Designing a nanobody against bacterial ureidoglycolate hydrolase

A surface that mixes charged and nonpolar groups poses a chemical problem: covering a nonpolar side chain is usually favorable, but stripping water from the charge beside it has a cost. This site on bacterial ureidoglycolate hydrolase was such a surface, built mostly from loops, with acidic residues and lysines among methionine, leucine and prolines.

Target sequence: MKTIKAVPITKEGFAPFGRYVNLLEIPARVSEDFTAHSTPGELVDEPMNLGITACKAAAQFDSISMERHMLTEEPQFCGDGAMVLTVADSDPDTCPKEEDVRAFIMRPGDVAVVAKGIWHDANHGVDKDTYYYFLATNKEPDNLREIEWVEIQPGPVRVNVKEEE

Starting nanobody sequence: ELQLVESGGGLVQAGGSLTVSCAASGDVSKIYLMGWSRQAPGKERELVAEITRKGRTYYADTVKGRFTISRDNAKNTLYLQMNSLKPEDTAMYYCAADTRSKEEGAQKHWGQGTQVTVSG

This is the structural model for those sequences.
């Protein structure tokens, strides 16, 4: 069984899978009553619905199967804690390949926009059970939405989140 | 570099048919998804149809049954056959390609558009 380590998300590391920004690194607009960080332009170019997903903490987990969405990007961002996003840039028309699987630690302030066709697994909390928000298009959610989980080939990938201290 | 050039737009009467084309050239090996979007004046751009390299297709409900997307992989050309056209199909039609590479990451590329006008 192939084993990988979850690494902190970076723009360079995530580039094969989509777009990344840390909102807190964007220069703030400061006012008497608030400090705000926002992207200089649109994050996505299609109308999207907002969702929330609860996820369980794991120091280690096995990624067995993944899904991908051909019709929507999927921005994701943390709620109250850090989480692991597990992705693969394998051909969307075949299957996720174990050699392509990567795992990224995201913290509050990080935003990952998972590109159309990118394989991804369920997220896990790092230090505790947590939740995250996601955006996805709802214009035809059931029309051609691909809700198919496909097994990673040739086998599962073990992800270490907190292997060393 | 990847280039996308649309053609085939024009004026057509309601109930008529029209095919628009998109020729892809340059670094076409990185394309894994192509599609058509449209934008009417004063409205948001909307996805019309998409097609994967293996020919799986997706259609917006507003065009399903009337429009057919296809691609010729040998010519690197994307087509949209539009039948039973309605005045509400009037829009600028844009070709899009989604690319992926380790050097440039996941990116979306757009053509300049071709105008389709449906008169009643």
């Amino acid at each position: 069984m192939k084993t990988i380590k979850a690494v902190p998300i970076t723009k360079e590391g995530f580039a094969p899978f989509g777009r990344y920004v840390n909102l807190l690194e964007i220069p703030a607009r400061v006012s008497e009553d608030f400090t705000a960080h926002s992207t200089p332009g649109e994050l996505v170019d299609e109308p999207m619905n907002l969702g929330i997903t609860a996820c369980k903490a794991a120091a280690q987990f096995d990624s067995i199967s993944m899904e991908r969405h051909m019709l929507t990007e999927e921005p994701q961002f943390c709620g109250d804690g850090a989480m692991v996003l597990t992705v693969a840039d394998s051909d969307p028309d075949t299957c996720p390949k174990e050699e392509d699987v990567r795992a990224f630690i995201m913290r509050p302030g990080d935003v990952a926009v998972v590109a159309k066709g990118i394989w991804h697994d369920a997220n896990h909390g790092v230090d505790k059970d947590t939740y995250y928000y996601f955006l996805a298009t709802n214009k035809e959610p059931d029309n051609l939405r691909e809700i198919e989980w496909v097994e990673i080939q040739p086998g599962p990938v073990r992800v270490n989140v907190k292997e060393e201290e | 570099e990847l280039q996308l050039v649309e053609s085939g737009g024009g004026l057509v009467q309601a109930g008529g048919s029209l095919t628009v084309s998109c020729a892809a050239s340059g670094d076409v090996s990185k394309i894994y998804l192509m599609g058509w979007s449209r934008q009417a004046p004063g409205k948001e751009r909307e996805l019309v149809a998409e097609i994967t390299r293996k020919g799986r297709t997706y259609y917006a409900d507003t065009v399903k049954g009337r429009f057919t997307i296809s691609r010729d992989n040998a010519k690197n050309t994307l087509y949209l056959q539009m039948n039973s056209l309605k005045p509400e199909d009037t829009a600028m039609y844009y070709c899009a390609a989604d690319t992926r590479s380790k050097e440039e990451g996941a990116q979306k590329h757009w053509g300049q558009g071709t105008q389709v006008t449906v008169s009643g």

Nothing was measured in a laboratory: the structures were predicted, and each outcome was judged by a computed score for the interface. Each trial edited the baseline, meaning the best design up to that point, and was compared with it. Residues are numbered sequentially along each chain, without an antibody numbering scheme.

Trial 1. R100W, in the binder's CDR3 loop, gave a poorer predicted binder than the starting design. The edit exchanged a flexible, positive side chain for a bulky aromatic one. Neither design could be placed on the target with confidence, so contacts could not explain the difference. The start remained the baseline.

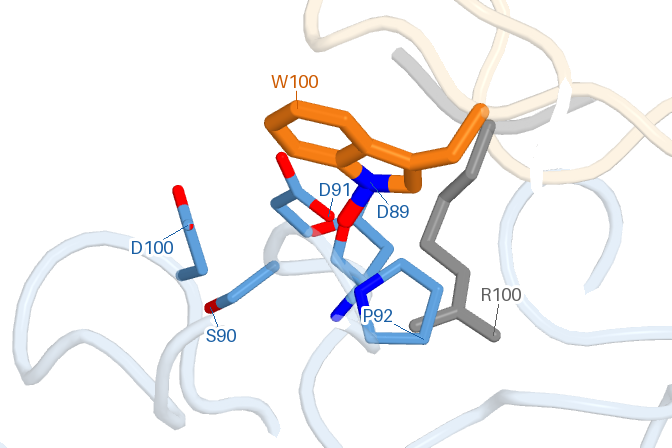
R100W near target D89, S90, D91, P92 and D100, with the old binder laid onto the new pose, the old side chain gray, the new one orange and target residues blue. Dashes in these pictures mark polar contacts in a single prediction; a bond that most other predictions lack is treated as absent in the text.

Trial 2. Y59F in CDR2 and A106V in CDR3 were together superior by the score. The nanobody now had a defined pose, in which V106 rested against target A115 and F59 made no consistent contact. Valine's extra nonpolar surface may have helped, although the two edits were not tested separately. Both entered the baseline.

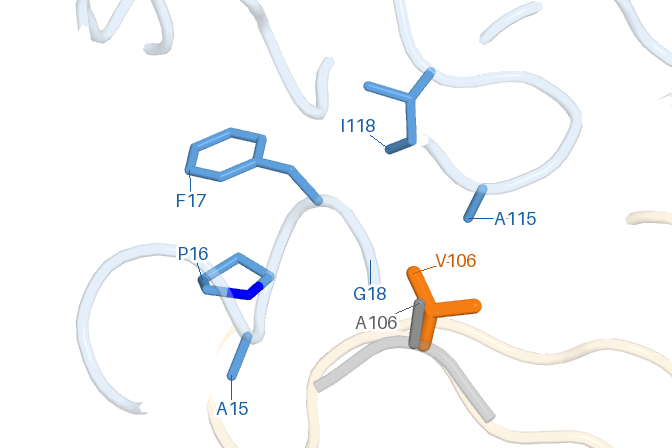
A106V beside target A15, P16, F17, G18, A115 and I118.

Trial 3. R56L in CDR2, combined with V106P in CDR3, made a far better predicted binder. Binder R56 had only grazed target M70 and N143, whereas L56 settled against target L71. P106 kept the contact with target A115 and added P16, F17 and G18. Pairing two leucines plausibly buried nonpolar surface, and proline may have stiffened CDR3 in a suitable shape. The edits shared the credit, and both were carried forward.

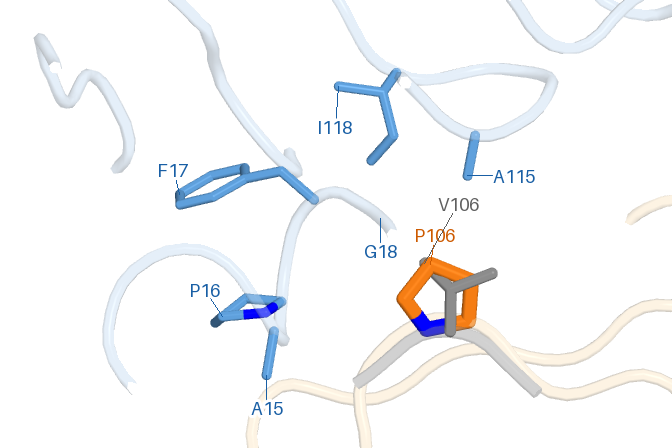
V106P with target P16, F17, G18 and A115.

Trial 4. With L56S in CDR2 and G105F in CDR3, the design was far inferior by the score. In the baseline, L56 lay against target L71, and G105 brushed target A15 and P16. The variant had no reliable pose. Small, polar serine may have given up the leucine contact, or phenylalanine may have crowded the loop. Neither edit was kept.

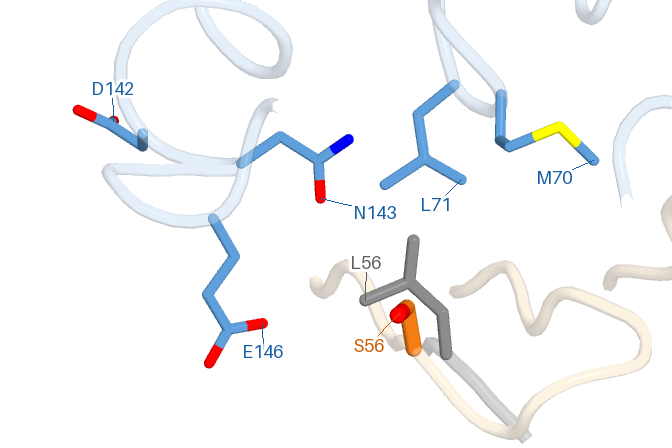
L56S near target M70, L71, D142 and N143.

Trial 5. The single CDR3 edit K102L produced a much poorer predicted binder. Binder K102 had lain against target D89 and formed salt bridges with target D89 and D100, while leucine scarcely reached D89. Because this edit stood alone, it gave direct support to the inference that these two carboxylates favored a positive partner. The baseline kept its lysine.

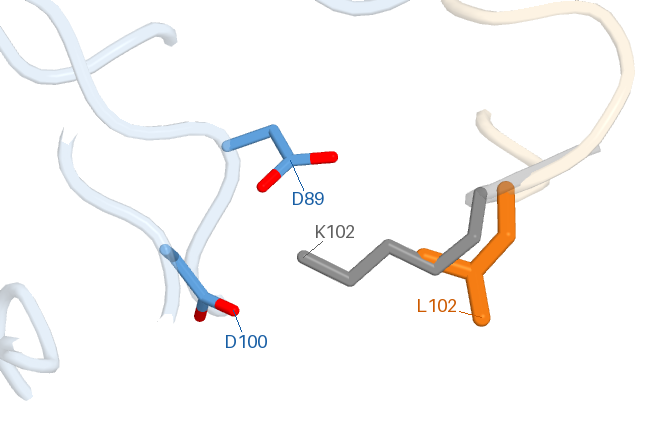
K102L beside target D89 and D100.

Trial 6. L33I in CDR1 and G105L in CDR3 left the design far inferior by the score. Glancing contacts became closer ones, with I33 against target M70 and K116, and L105 against target A15. Binder Y32 also gained target M70, binder L56 gained target P141, and binder R100 gained a hydrogen bond to the backbone of target D89. However, binder P106 lost target F17 and G18. The new contacts may have come at the price of unseating that part of CDR3, and the baseline stood.

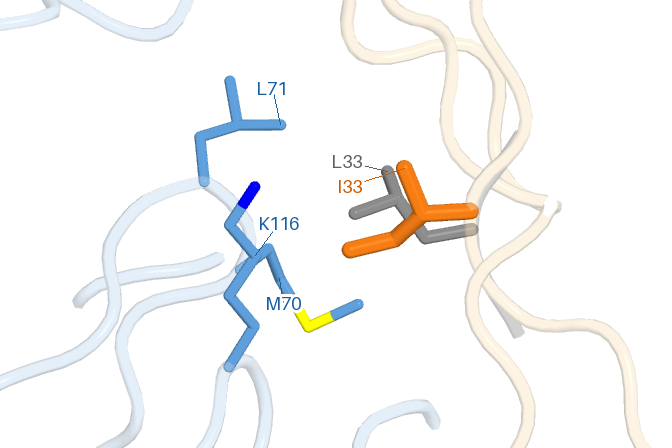
L33I among target M70, L71 and K116.

Trial 7. Pairing K54R in CDR2 with P106A in CDR3 yielded a far poorer predicted binder. R54 still touched target D93, as lysine had, but sat near the like charge of target R68. A106 replaced proline's packing on target P16, F17, G18 and A115 with a backbone-to-backbone hydrogen bond to target A15. Elsewhere, binder Y58 gained target L71, and binder R100 lost its hydrogen bond to the backbone of target S90. Repulsion and lost packing were both plausible causes, and the pair was dropped.

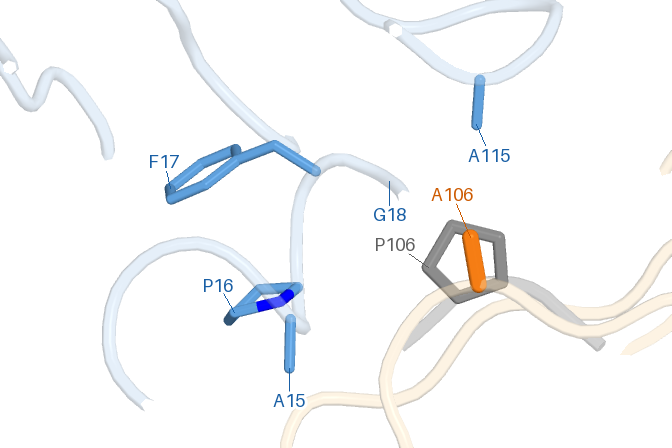
P106A with target A15, P16, F17, G18 and A115.

Trial 8. R53Y in CDR2 and K102R in CDR3 were inferior by the score, by a wide margin. Binder R53 had formed salt bridges with target D91 and D93, and binder K102 with target D89 and D100. After the edits, no dependable pose emerged. Tyrosine removed a charge, while arginine kept one but changed its shape and reach. Whether arginine alone would have been tolerated at 102 remained unknown, and neither edit was retained.

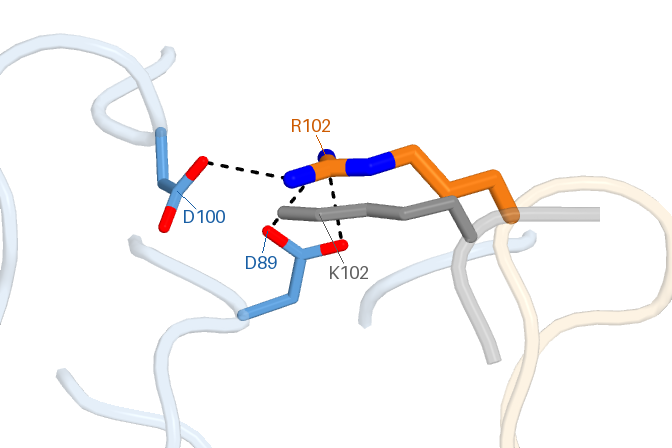
K102R near target D89 and D100.

Trial 9. T57A in CDR2 together with K102Y in CDR3 made a much poorer predicted binder. Alanine lost threonine's faint contact with target D142. Tyrosine only skimmed target D89, and the salt bridges to target D89 and D100 disappeared. The resemblance to K102L suggested that the missing charge was the main cost, though T57A could have contributed. The baseline was unchanged.

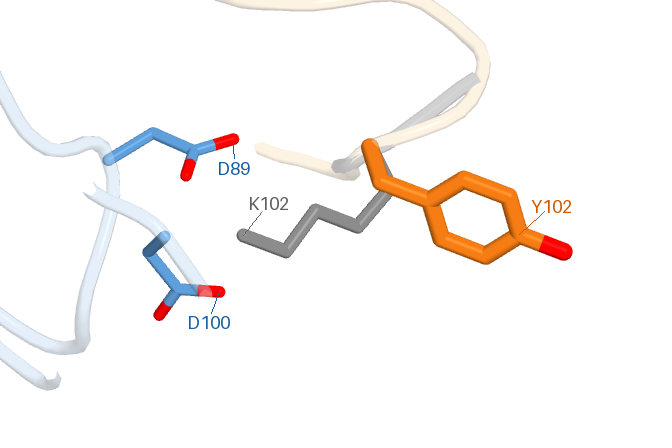
K102Y with target D89 and D100.

Trial 10. Y32M, alone in CDR1, was superior by the score. Tyrosine had leaned on target K116 and hydrogen-bonded to its backbone, whereas methionine lay against target P92. Meanwhile, binder R100 lost its contact with target P92, and binder P106 lost target G18. A flexible, nonpolar side chain may have fitted the target's proline ring well enough to outweigh these losses. M32 joined the baseline.

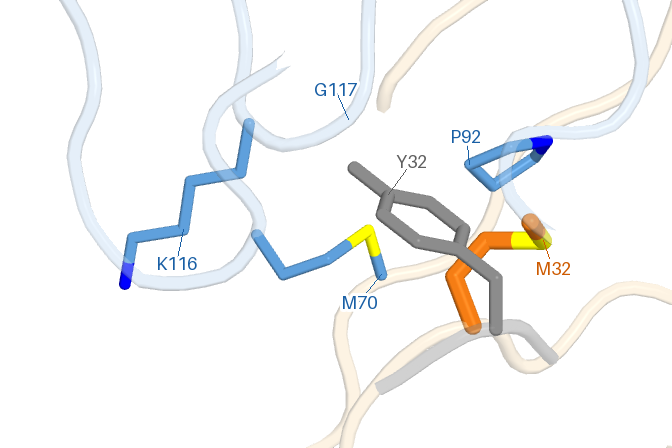
Y32M among target M70, P92, K116 and G117.

Trial 11. The CDR2 edits R53E and Y58A gave a poorer predicted binder. Reversing the charge at 53 replaced salt bridges to target D91 and D93 with a carboxylate close to D93, which was probably repulsive. Binder Y58 had rested on target K139, while A58 touched target L71 instead. Binder L47 gained target E46, but binder M32 lost target P92. The cost could not be divided between the edits, and both were discarded.

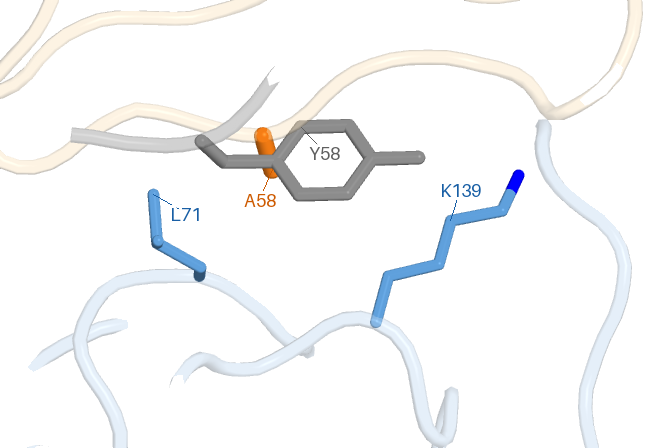
Y58A beside target L71 and K139.

Trial 12. L33T in CDR1 with G105P in CDR3 proved inferior by the score. Threonine traded leucine's packing on target K116 for a hydrogen bond to the backbone of target M70, and P105 sat against target A15. Binder D98 gained a salt bridge with target K116, and binder R100 a hydrogen bond to the backbone of target D89, while binder L56 lost target N143. These mostly added contacts did not readily explain the result. The baseline stayed in place.

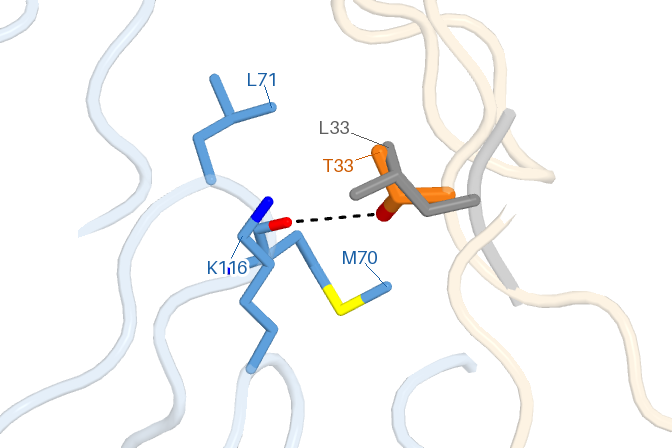
L33T near target M70, L71 and K116.

Trial 13. R53K and Y58N, both in CDR2, resulted in a poorer predicted binder. Although still positive, K53 held no lasting contact, suggesting that the bridges to target D91 and D93 depended on arginine's reach or its broad guanidinium group. N58 met target L71 in place of K139, and binder E50 lost its salt bridge to target K139. Either disruption could have mattered, and neither edit went forward.

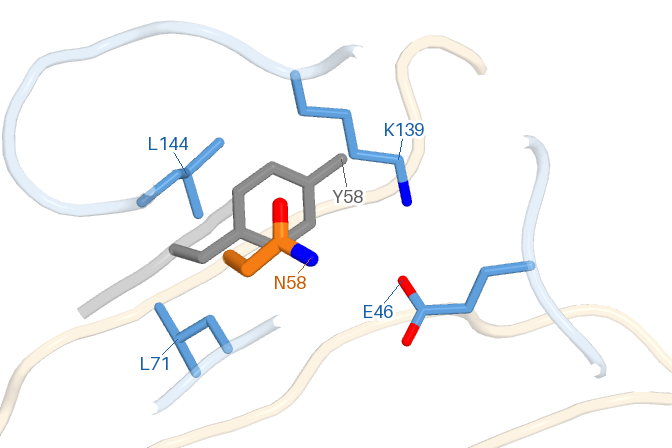
Y58N with target E46, L71, K139 and L144.

Trial 14. Combining L33Y in CDR1 with K108N in CDR3 made the design far inferior by the score. Binder L33 had packed against target K116, and binder K108 had sat close to that same positive residue. Removing a like charge might ordinarily help, so the bulk of tyrosine was a reasonable suspect, but the variant's pose was too uncertain to show a cause. The baseline was retained.

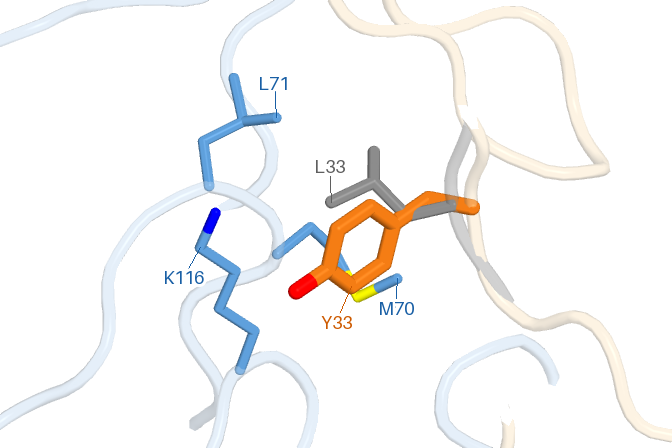
L33Y beside target M70, L71 and K116.

Trial 15. The neighboring CDR3 edits G105M and P106W produced a far poorer predicted binder. Where glycine had lightly touched target A15 and P16, M105 covered both, along with F17 and G18. W106 lay against target K116, leaving proline's place on target P16 and A115. Binder R100 gained a hydrogen bond to the target backbone at D89 but lost the one at G117, and binder L56 lost target N143. The two large side chains probably shifted the loop unfavorably, and they were not kept.

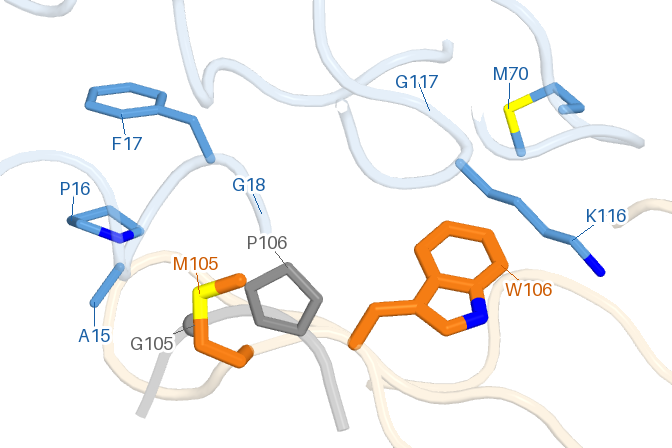
P106W and G105M with target A15, P16, F17, G18, M70, K116 and G117.

The best design overall was that of trial 10, which differed from the start by Y32M, R56L, Y59F and A106P. It was a far better predicted binder than the start, although its modelled interface was only moderately confident.

Final sequence: ELQLVESGGGLVQAGGSLTVSCAASGDVSKIMLMGWSRQAPGKERELVAEITRKGLTYFADTVKGRFTISRDNAKNTLYLQMNSLKPEDTAMYYCAADTRSKEEGPQKHWGQGTQVTVSG

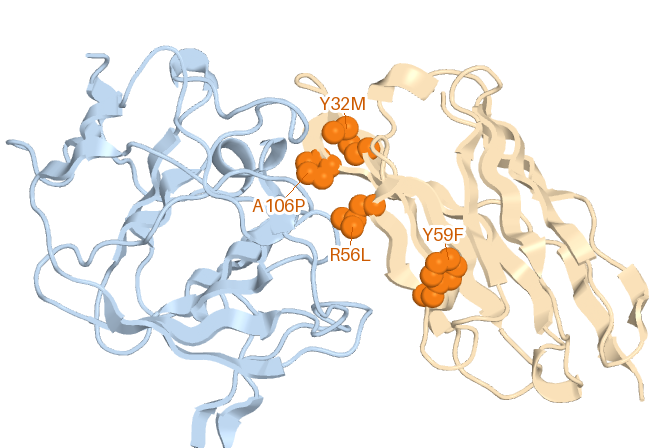
The whole final complex, with the target pale blue, the binder pale orange and the side chains that differ from the start as orange spheres.

The predictions favored positive binder side chains facing the target's aspartates: lysine at 102 for D89 and D100, and arginine at 53 for D91 and D93. Of these, only 102 was tested alone. Binder R100 added hydrogen bonds to the target backbone at S90, K116 and G117, while binder E50 formed salt bridges with target K116 and K139.

Around those polar contacts, the predictions favored compact or flexible nonpolar residues on the binder: methionine at 32 against target P92, leucine at 56 against target L71 and N143, and proline at 106 against target P16 and A115. They also favored keeping binder L33 on target K116, binder Y58 on target K139, and glycine at 105, although that evidence came entirely from paired edits. The changes to avoid, by these predictions, were removing or reversing the charges facing the aspartates, adding bulk at binder positions 33 and 105, and trading the packing of binder P106 for extra contacts elsewhere.